Designing a minibinder against a Persicobacter recombinase

The starting design is a 65-residue minibinder that sets two helices against a recombinase from Persicobacter, or possibly one domain of it.

Target sequence: MDEYEQWEAEVKKLQEENEGVLKGFQDYLERSGLSEKTIRVHVGNIEFFGNDYLTREDPTSLADGWSMIDEFLGYYFVRKCMWSSPATTRQYITSFKKFYAYYYEVGGISKETLEKVKFELKEGKEDWIDAHGELDELLGWDW

Starting binder sequence: SQEEKEEILRAFFGSLKEPRKQAAAALRSLLEAAGFSEEEINQKVAAFKQAIKNMQKQIADDVLD

Co-folded model of the target and the binder:
């Protein structure tokens, strides 16, 4: 099996594992009483991060991928995702908070990791939001 | 250099400010004349603006990456 086929197999395996994790996250949100629409937003946000972003180079689990949130929200999401905005960035921050709280409860990450995630989300938020304005300035976007 | 590329992009996108405003205004006038509702016109003009923004983002990404 060559490197490309091995990489594809790793990506597929990770995405299959993520399907189970995401199903559990969906159930968790349903028990929290959130609307179907809100649940779809949060699950979809974590699915994109885990299945699309974390697999574009070296496949990375959601458990390990928390350390890539800053790169994701501060650069990739702003520059490469057509739907990105300050509003959808705020939605992603909420989705990450809910997901990693869930993942801790089911034993997917340690308490130490959960606290690091919370710190990163708090400390990074302003810069991630500001990145959209910085891009708008580059584009001459004054509408 | 990246700094030089950004300077060129800023100049180019700056030159687009008036043309794209004129295009959006022309689109609104066209849709009004065609009899679309105000809500539908707002949606179509917003979609037009978003399409321009996405193309500008893609151009910037291609030049800088």
């Amino acid at each position: 099996m060559d490197e490309y086929e091995q990489w594809e197999a790793e990506v597929k395996k990770l995405q299959e594992e993520n399907e189970g994790v995401l199903k559990g996250f969906q159930d968790y949100l349903e028990r929290s009483g959130l609307s179907e629409k809100t649940i779809r937003v949060h699950v979809g946000n974590i699915e994109f991060f885990g299945n699309d972003y974390l697999t574009r180079e070296d496949p990375t689990s959601l458990a390990d991928g928390w350390s890539m949130i800053d790169e994701f929200l501060g650069y990739y999401f702003v520059r490469k995702c057509m739907w990105s905005s300050p509003a959808t960035t705020r939605q992603y921050i909420t989705s990450f908070k809910k997901f990693y709280a869930y993942y801790y409860e089911v034993g997917g990450i340690s308490k130490e990791t959960l606290e690091k995630v919370k710190f990163e989300l708090k400390e990074g938020k302003e810069d991630w939001i500001d990145a959209h304005g910085e891009l708008d300035e580059l584009l001459g976007w004054d509408w | 250099s990246q700094e030089e590329k950004e300077e060129i992009l800023r100049a180019f996108f700056g030159s687009l400010k008036e043309p794209r405003k004129q295009a959006a205004a022309a689109l609104r006038s066209l849709l009004e004349a065609a009899g679309f509702s105000e809500e539908e016109i707002n949606q179509k003009v917003a979609a037009f603006k978003q399409a321009i923004k996405n193309m500008q983002k893609q151009i910037a990404d291609d030049v800088l990456d």

The binder's first helix follows the target's tail, from Glu137 to Trp143. Its second helix also meets that tail, then continues to a target patch running from Tyr75 to Ser84. All structures and effects on binding reported here come from computation, not experiment. Replacements are always in the binder, and each design is compared with the current lead, initially the starting design.

1. Q: Arg20, in the first helix, hydrogen-bonds to the target's Gly140 backbone, pairs with Asp142 and lies against Trp141 and Trp143, while Ala24 grazes Trp143. What do Arg20Tyr and Ala24Glu do? A: Predicted binding is far weaker, with no reliable placement of the binder. Removing a positive charge and adding a negative one probably suits this acidic tail poorly.

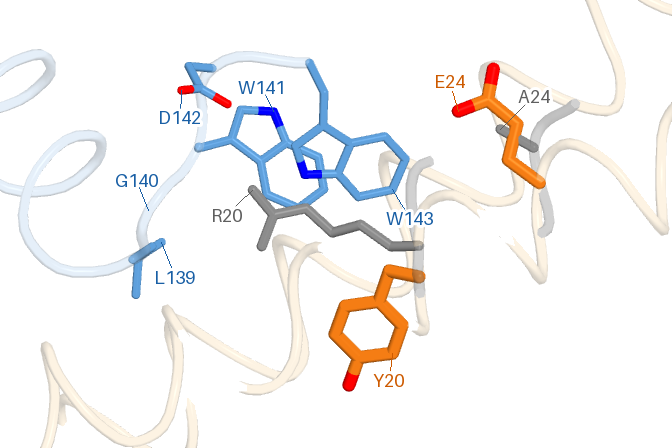
Arg20Tyr and Ala24Glu near target Gly140 to Trp143, with old side chains gray, new ones orange and target residues blue. Throughout, dashed lines are the polar contacts of just the one model drawn; some don't hold up in repeat predictions, and the text doesn't count them.

2. Q: What about Arg10Gln with Lys57Glu? Arg10 meets target Glu137 and Leu138. Lys57, in the second helix, hydrogen-bonds to target Ser84 and the backbone of Val78 and Cys81. A: The design ranks far lower and cannot be confidently positioned. Glutamate cannot donate lysine's hydrogen bonds, and glutamine cannot form arginine's salt bridge, so either may contribute.

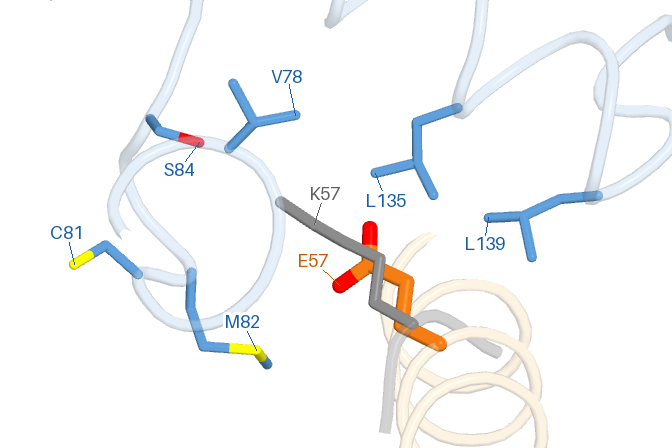
Lys57Glu with target Val78, Cys81, Ser84 and Leu135.

3. Q: Ala11 makes no lasting target contact, whereas Lys21 pairs with target Asp142 and touches Trp143. How do Ala11Pro and Lys21His fare? A: They are predicted to impair binding severely, leaving the binder's position uncertain. Proline can disturb a helix, and histidine is shorter than lysine and mostly uncharged.

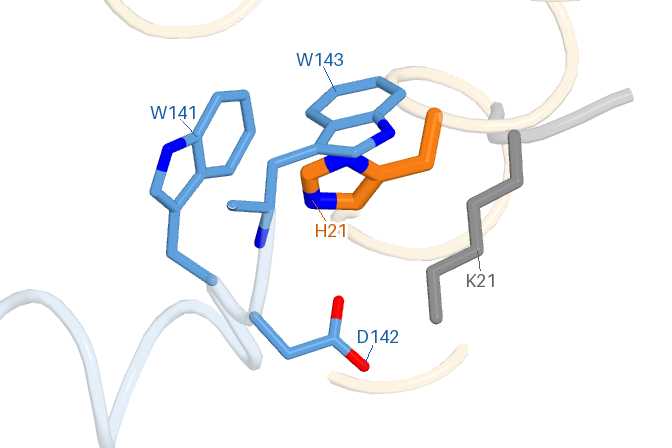
Lys21His, overlaid on the earlier design's pose, beside target Asp142 and Trp143.

4. Q: Suppose Ala11Pro comes with Ser1Gly, at the binder's tip, where serine also has no steady target partner? A: Predicted binding is essentially unchanged, and the lead stays. Neither new residue engages the target, though Arg20 trades its salt bridge with target Asp142 for a backbone hydrogen bond. Proline seems tolerated, pointing to Lys21His as the previous design's likelier problem.

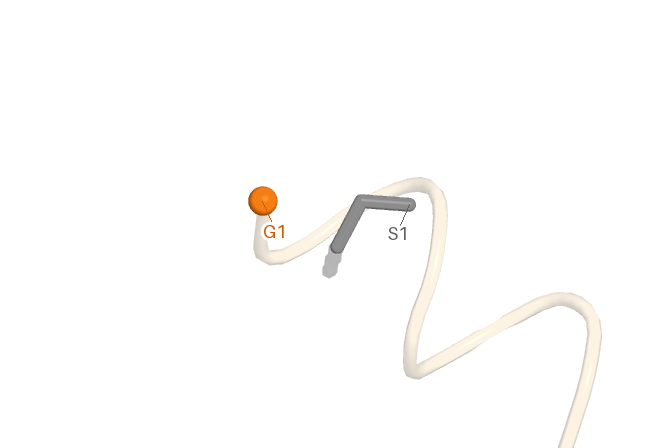
Ser1Gly, with no target residue close enough to draw.

5. Q: Lys53, in the second helix, pairs with target Asp136 and rests against Leu139 and Trp141. What if Lys53Tyr accompanies Arg20Ile, at the arginine gripping the tail? A: The design is predicted to bind worse. Tyr53 keeps those neighbors and hydrogen-bonds to Asp136. Ile20 still touches both target tryptophans but loses the Gly140 and Asp142 links, suggesting that nonpolar contact alone is insufficient.

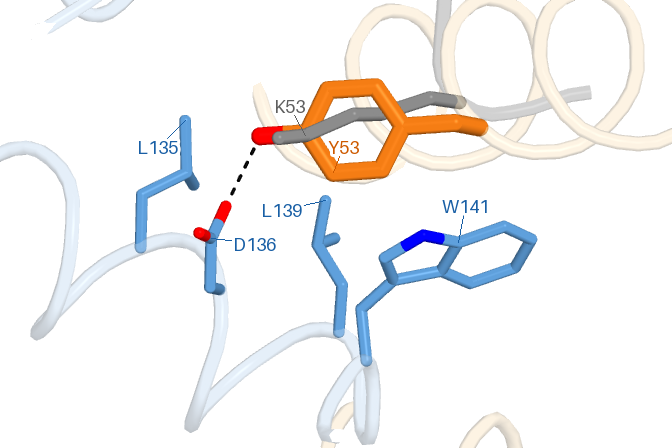
Lys53Tyr with target Asp136, Leu139 and Trp141.

6. Q: Phe13, in the first helix, sits against target Leu139. What follows from Phe13Leu plus Lys57Tyr, at the lysine bonded to the target backbone? A: This pair comes out far behind in the prediction, without a dependable pose. Tyrosine probably cannot reproduce lysine's hydrogen bonds, and leucine may cover Leu139 less well.

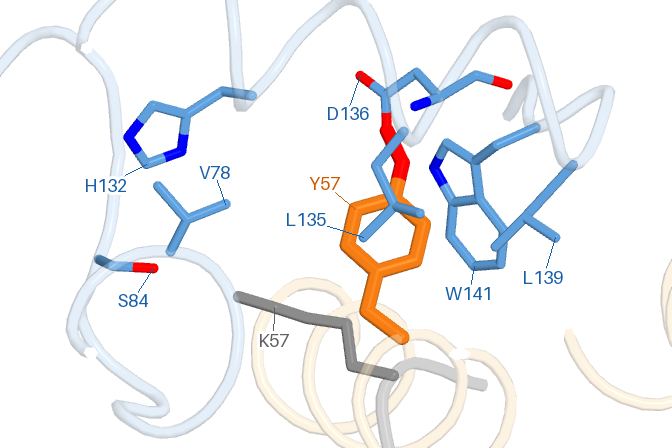
Lys57Tyr amid target Val78, Ser84, His132 and Leu135.

7. Q: How about Ala24Leu, at the edge of target Trp143, with Lys53Glu, at the partner of target Asp136? A: Predicted binding is much weaker, and no convincing complex emerges. Glutamate would face a like charge, and leucine may crowd the tryptophan.

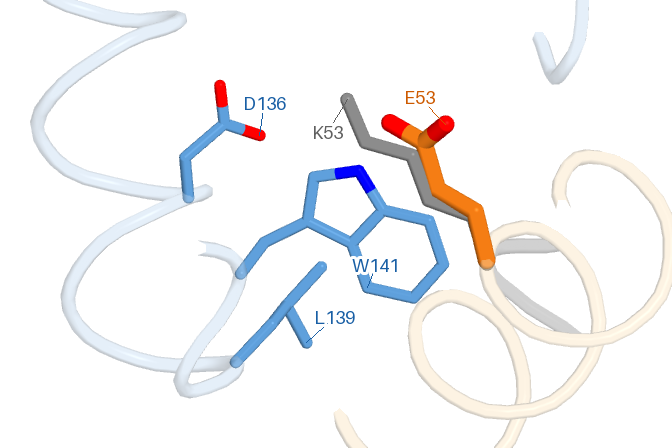
Lys53Glu near target Asp136, Leu139 and Trp141.

8. Q: Leu64, late in the second helix, only brushes target Arg79 and Leu138. What happens when Leu64Val joins Phe13Ile, opposite target Leu139? A: The design ranks far lower, its placement unresolved. Both new side chains are smaller and branch near the backbone, which may weaken packing and the helices themselves.

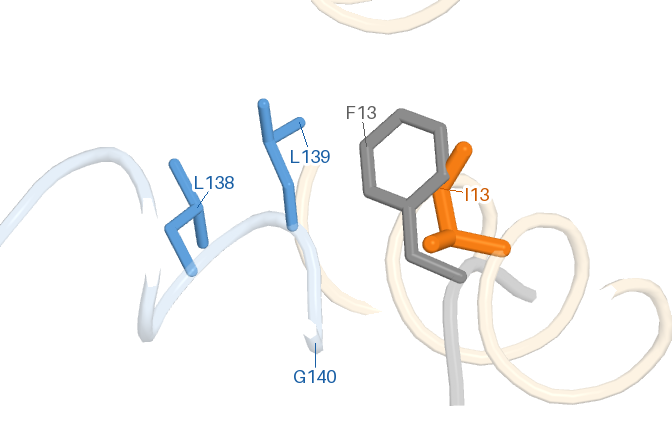
Phe13Ile beside target Leu138, Leu139 and Gly140.

9. Q: Lys17 lies against target Gly140, and Ala24 skims Trp143. What do Lys17His and Ala24Asp bring? A: They are predicted to impair binding greatly, and the model finds no trustworthy arrangement. As in the first design, the binder becomes more negative near target Asp142, a plausible cause.

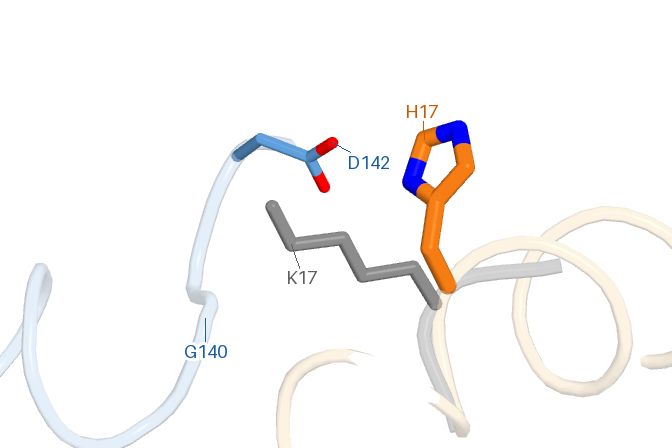
Lys17His, overlaid on the earlier design's pose, near target Gly140 and Asp142.

10. Q: Asp61, in the second helix, forms a salt bridge with target Lys80. What comes of Asp61Lys alongside Phe13Leu, opposite target Leu139? A: The design is predicted to bind far worse, with no assured pose. Lysine would turn attraction into repulsion, though the lost phenylalanine may also matter.

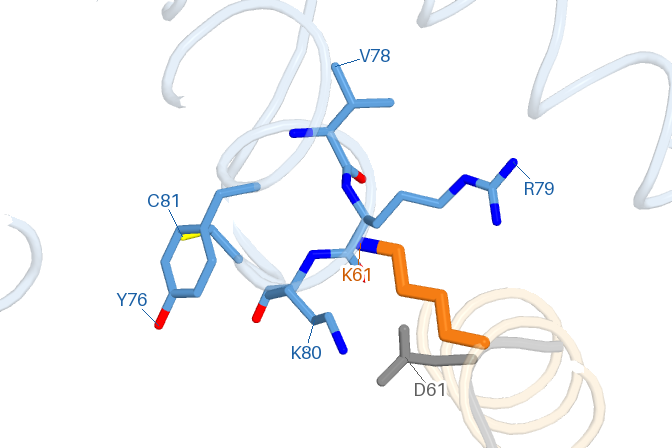
Asp61Lys, overlaid on the earlier design's pose, near target Arg79 and Lys80.

11. Q: And Phe13Ala, opposite target Leu139, with Gln50Asn, where glutamine just reaches target Met82? A: Predicted binding is far weaker, and the pose is again uncertain. Every design lacking Phe13 has fallen sharply, suggesting that its large ring matters, although each carried another replacement.

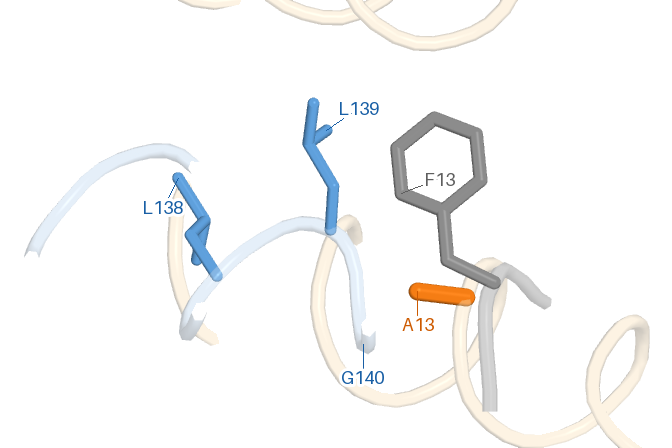
Phe13Ala with target Leu138, Leu139 and Gly140.

12. Q: Lys49, in the second helix, leans on target Trp143. Terminal Asp65 hydrogen-bonds to target Tyr75 and pairs with Lys80. How do Lys49Met and Asp65Ile perform? A: The design ranks lower. Met49 touches both tryptophans, but Ile65 has no lasting contact, Arg20 and Lys21 leave Trp143, and Arg20 loses its salt bridge. Those losses probably outweigh the added packing.

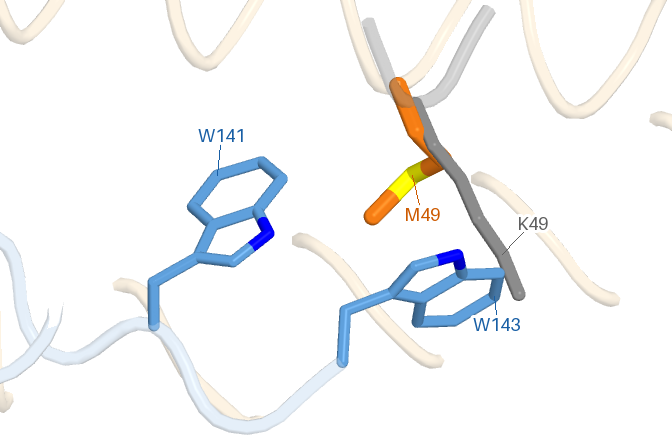
Lys49Met beside target Trp141 and Trp143.

13. Q: Ile52 touches target Trp141, and neighboring Lys53 pairs with Asp136. What do Ile52Leu and Lys53His do? A: Predicted binding is stronger, and this becomes the current lead. Leu52 reaches both tryptophans, while His53 hydrogen-bonds to Asp136 and stays against Leu139 and Trp141. Lys57 gains target Met82, though Arg20 loses its salt bridge. A closer fit around the tryptophans may explain the gain, but neither replacement is isolated.

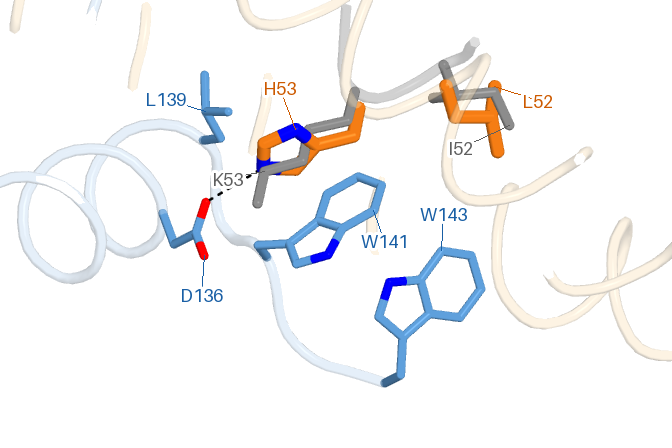
Ile52Leu and Lys53His with target Asp136, Leu139, Trp141 and Trp143.

14. Q: Glu6, in the first helix, grazes target Leu138, and Asn54, in the second, rests against target Met82. What about Glu6Lys with Asn54Gly? A: The pair is predicted to improve binding and is carried forward. Lys6 settles against Leu138, and Gly54 hardly reaches Met82. Arg20 regains its bridge to target Asp142, while His53 leaves Leu139. Extra packing and positive charge toward the acidic tail may help.

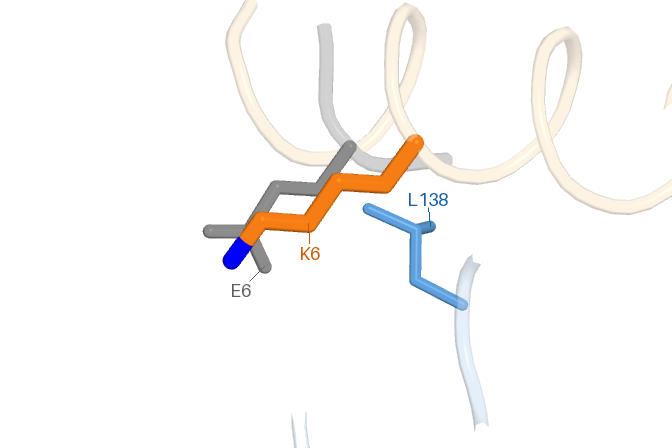
Glu6Lys beside target Leu138.

15. Q: Neither Glu7 nor Ala11, in the first helix, steadily touches the target. What follows from Glu7Ala and Ala11Pro? A: The design comes out ahead in the prediction and takes the lead. Both positions stay clear of the target, while distant Asp61 and Leu64 now lie against target Arg79. The contacts do not explain how the replacements cause this.

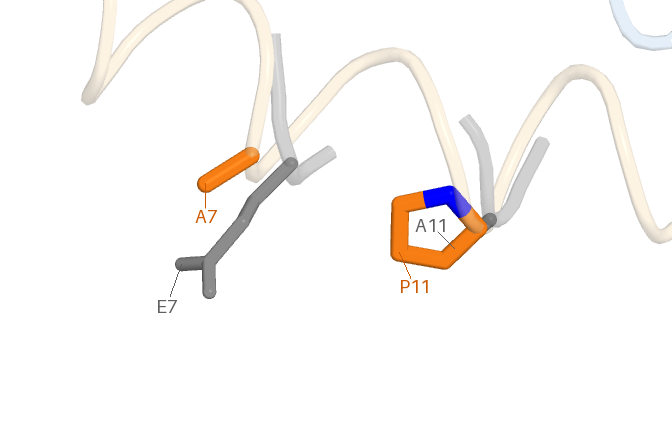
Glu7Ala and Ala11Pro, with no target residue close enough to draw.

16. Q: In the current lead, Leu9 contacts target Leu138 and Lys49 contacts Trp143. How do Leu9Thr and Lys49Ser compare? A: They are predicted to bind much worse. Thr9 keeps its contact, but Ser49 only brushes Trp141, and Arg20 and Ala24 also lose Trp143. Serine is probably too short to help enclose that ring.

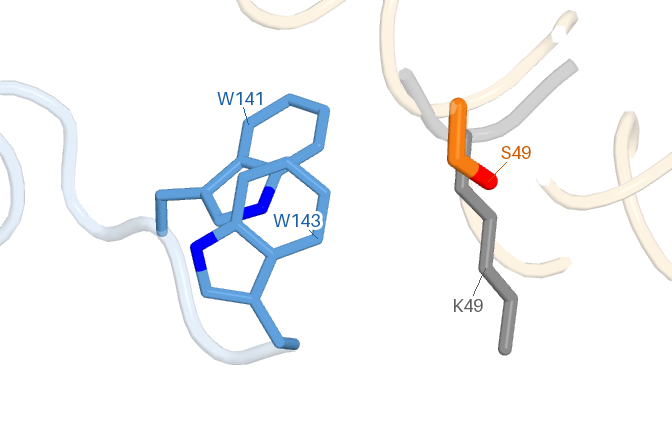
Lys49Ser near target Trp141 and Trp143.

17. Q: Asp61 now pairs with target Arg79 and Lys80, and Leu64 lies along Arg79. What do Asp61Tyr and Leu64Ala bring? A: Predicted binding is far weaker. Tyr61 touches Arg79 without a salt bridge, Ala64 loses contact, and Asp65 no longer pairs with Lys80. This basic patch appears to need acidic partners.

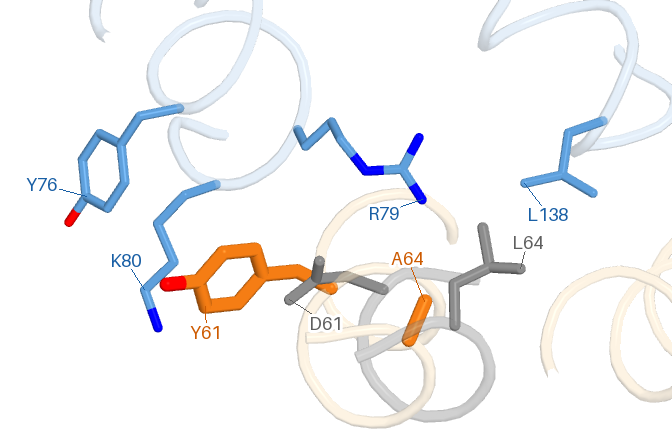
Asp61Tyr and Leu64Ala with target Arg79, Lys80 and Leu138.

18. Q: Leu9 adjoins target Leu138, and Arg20 spans Gly140 to Trp143. What happens with Leu9Tyr and Arg20Ser? A: The design ranks far lower. The binder shifts, Tyr9 loses contact, and Ser20 keeps only Trp143. Gln56 and Lys57 lose backbone bonds to target Leu139 and Cys81, respectively. Arginine's reach and hydrogen bonding probably help hold the pose.

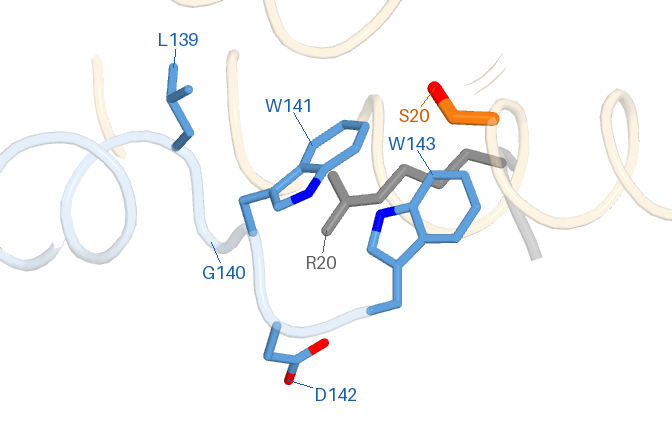
Arg20Ser with target Gly140, Trp141, Asp142 and Trp143.

19. Q: In the second helix, Gln56 hydrogen-bonds to the target's Leu139 backbone and touches Trp141, while Gln58 meets Met82. What of Gln56Asn and Gln58His? A: They are predicted to impair binding heavily. Asn56 still touches Leu139 but loses the hydrogen bond and Trp141, and His58 only skims Met82. Asparagine, one carbon shorter, likely cannot reach as glutamine does.

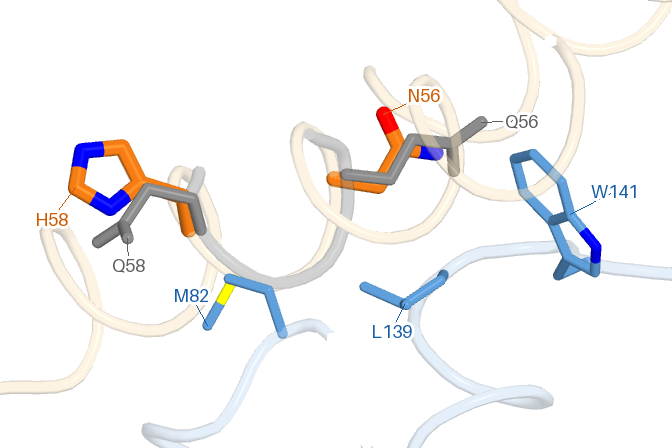
Gln56Asn and Gln58His with target Met82, Leu139 and Trp141.

The best overall is design 15, which carries Glu6Lys, Glu7Ala, Ala11Pro, Ile52Leu, Lys53His and Asn54Gly. It has a confidently modelled interface and is predicted to bind far better than the start.

Final binder sequence: SQEEKKAILRPFFGSLKEPRKQAAAALRSLLEAAGFSEEEINQKVAAFKQALHGMQKQIADDVLD

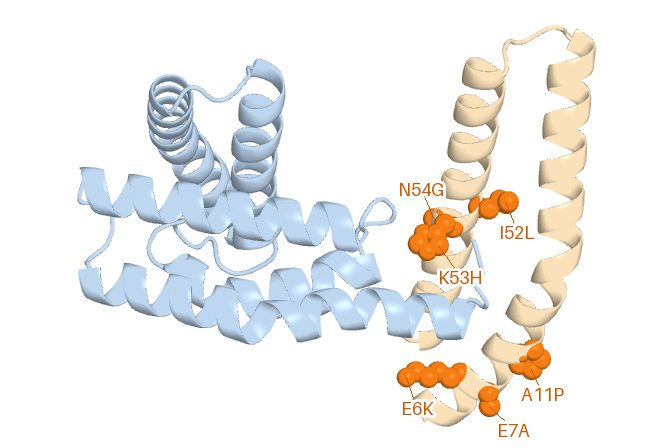
The final complex, with the target pale blue, the binder pale orange and side chains that differ from the start as orange spheres.

What does this target want? Replacements came in pairs, so individual preferences remain inferences. Along the target's tail, the predictions favor a large aromatic at binder position 13 against Leu139, with Lys6 and Leu9 over Leu138. They favor Leu52 and long side chains at 20, 21 and 49 around the target's tryptophans, with Arg10 and Arg20 meeting its acids and His53 hydrogen-bonding to Asp136. Binder Gln56 and Lys57 supply hydrogen bonds to the target backbone, and acidic residues at 61 and 65 answer the target's Arg79 and Lys80.

The predictions disfavor acids at binder positions 24, 53 and 57, histidine at 21, loss of negative charge at 61 or 65, and shorter side chains at 13, 20, 49 or 56.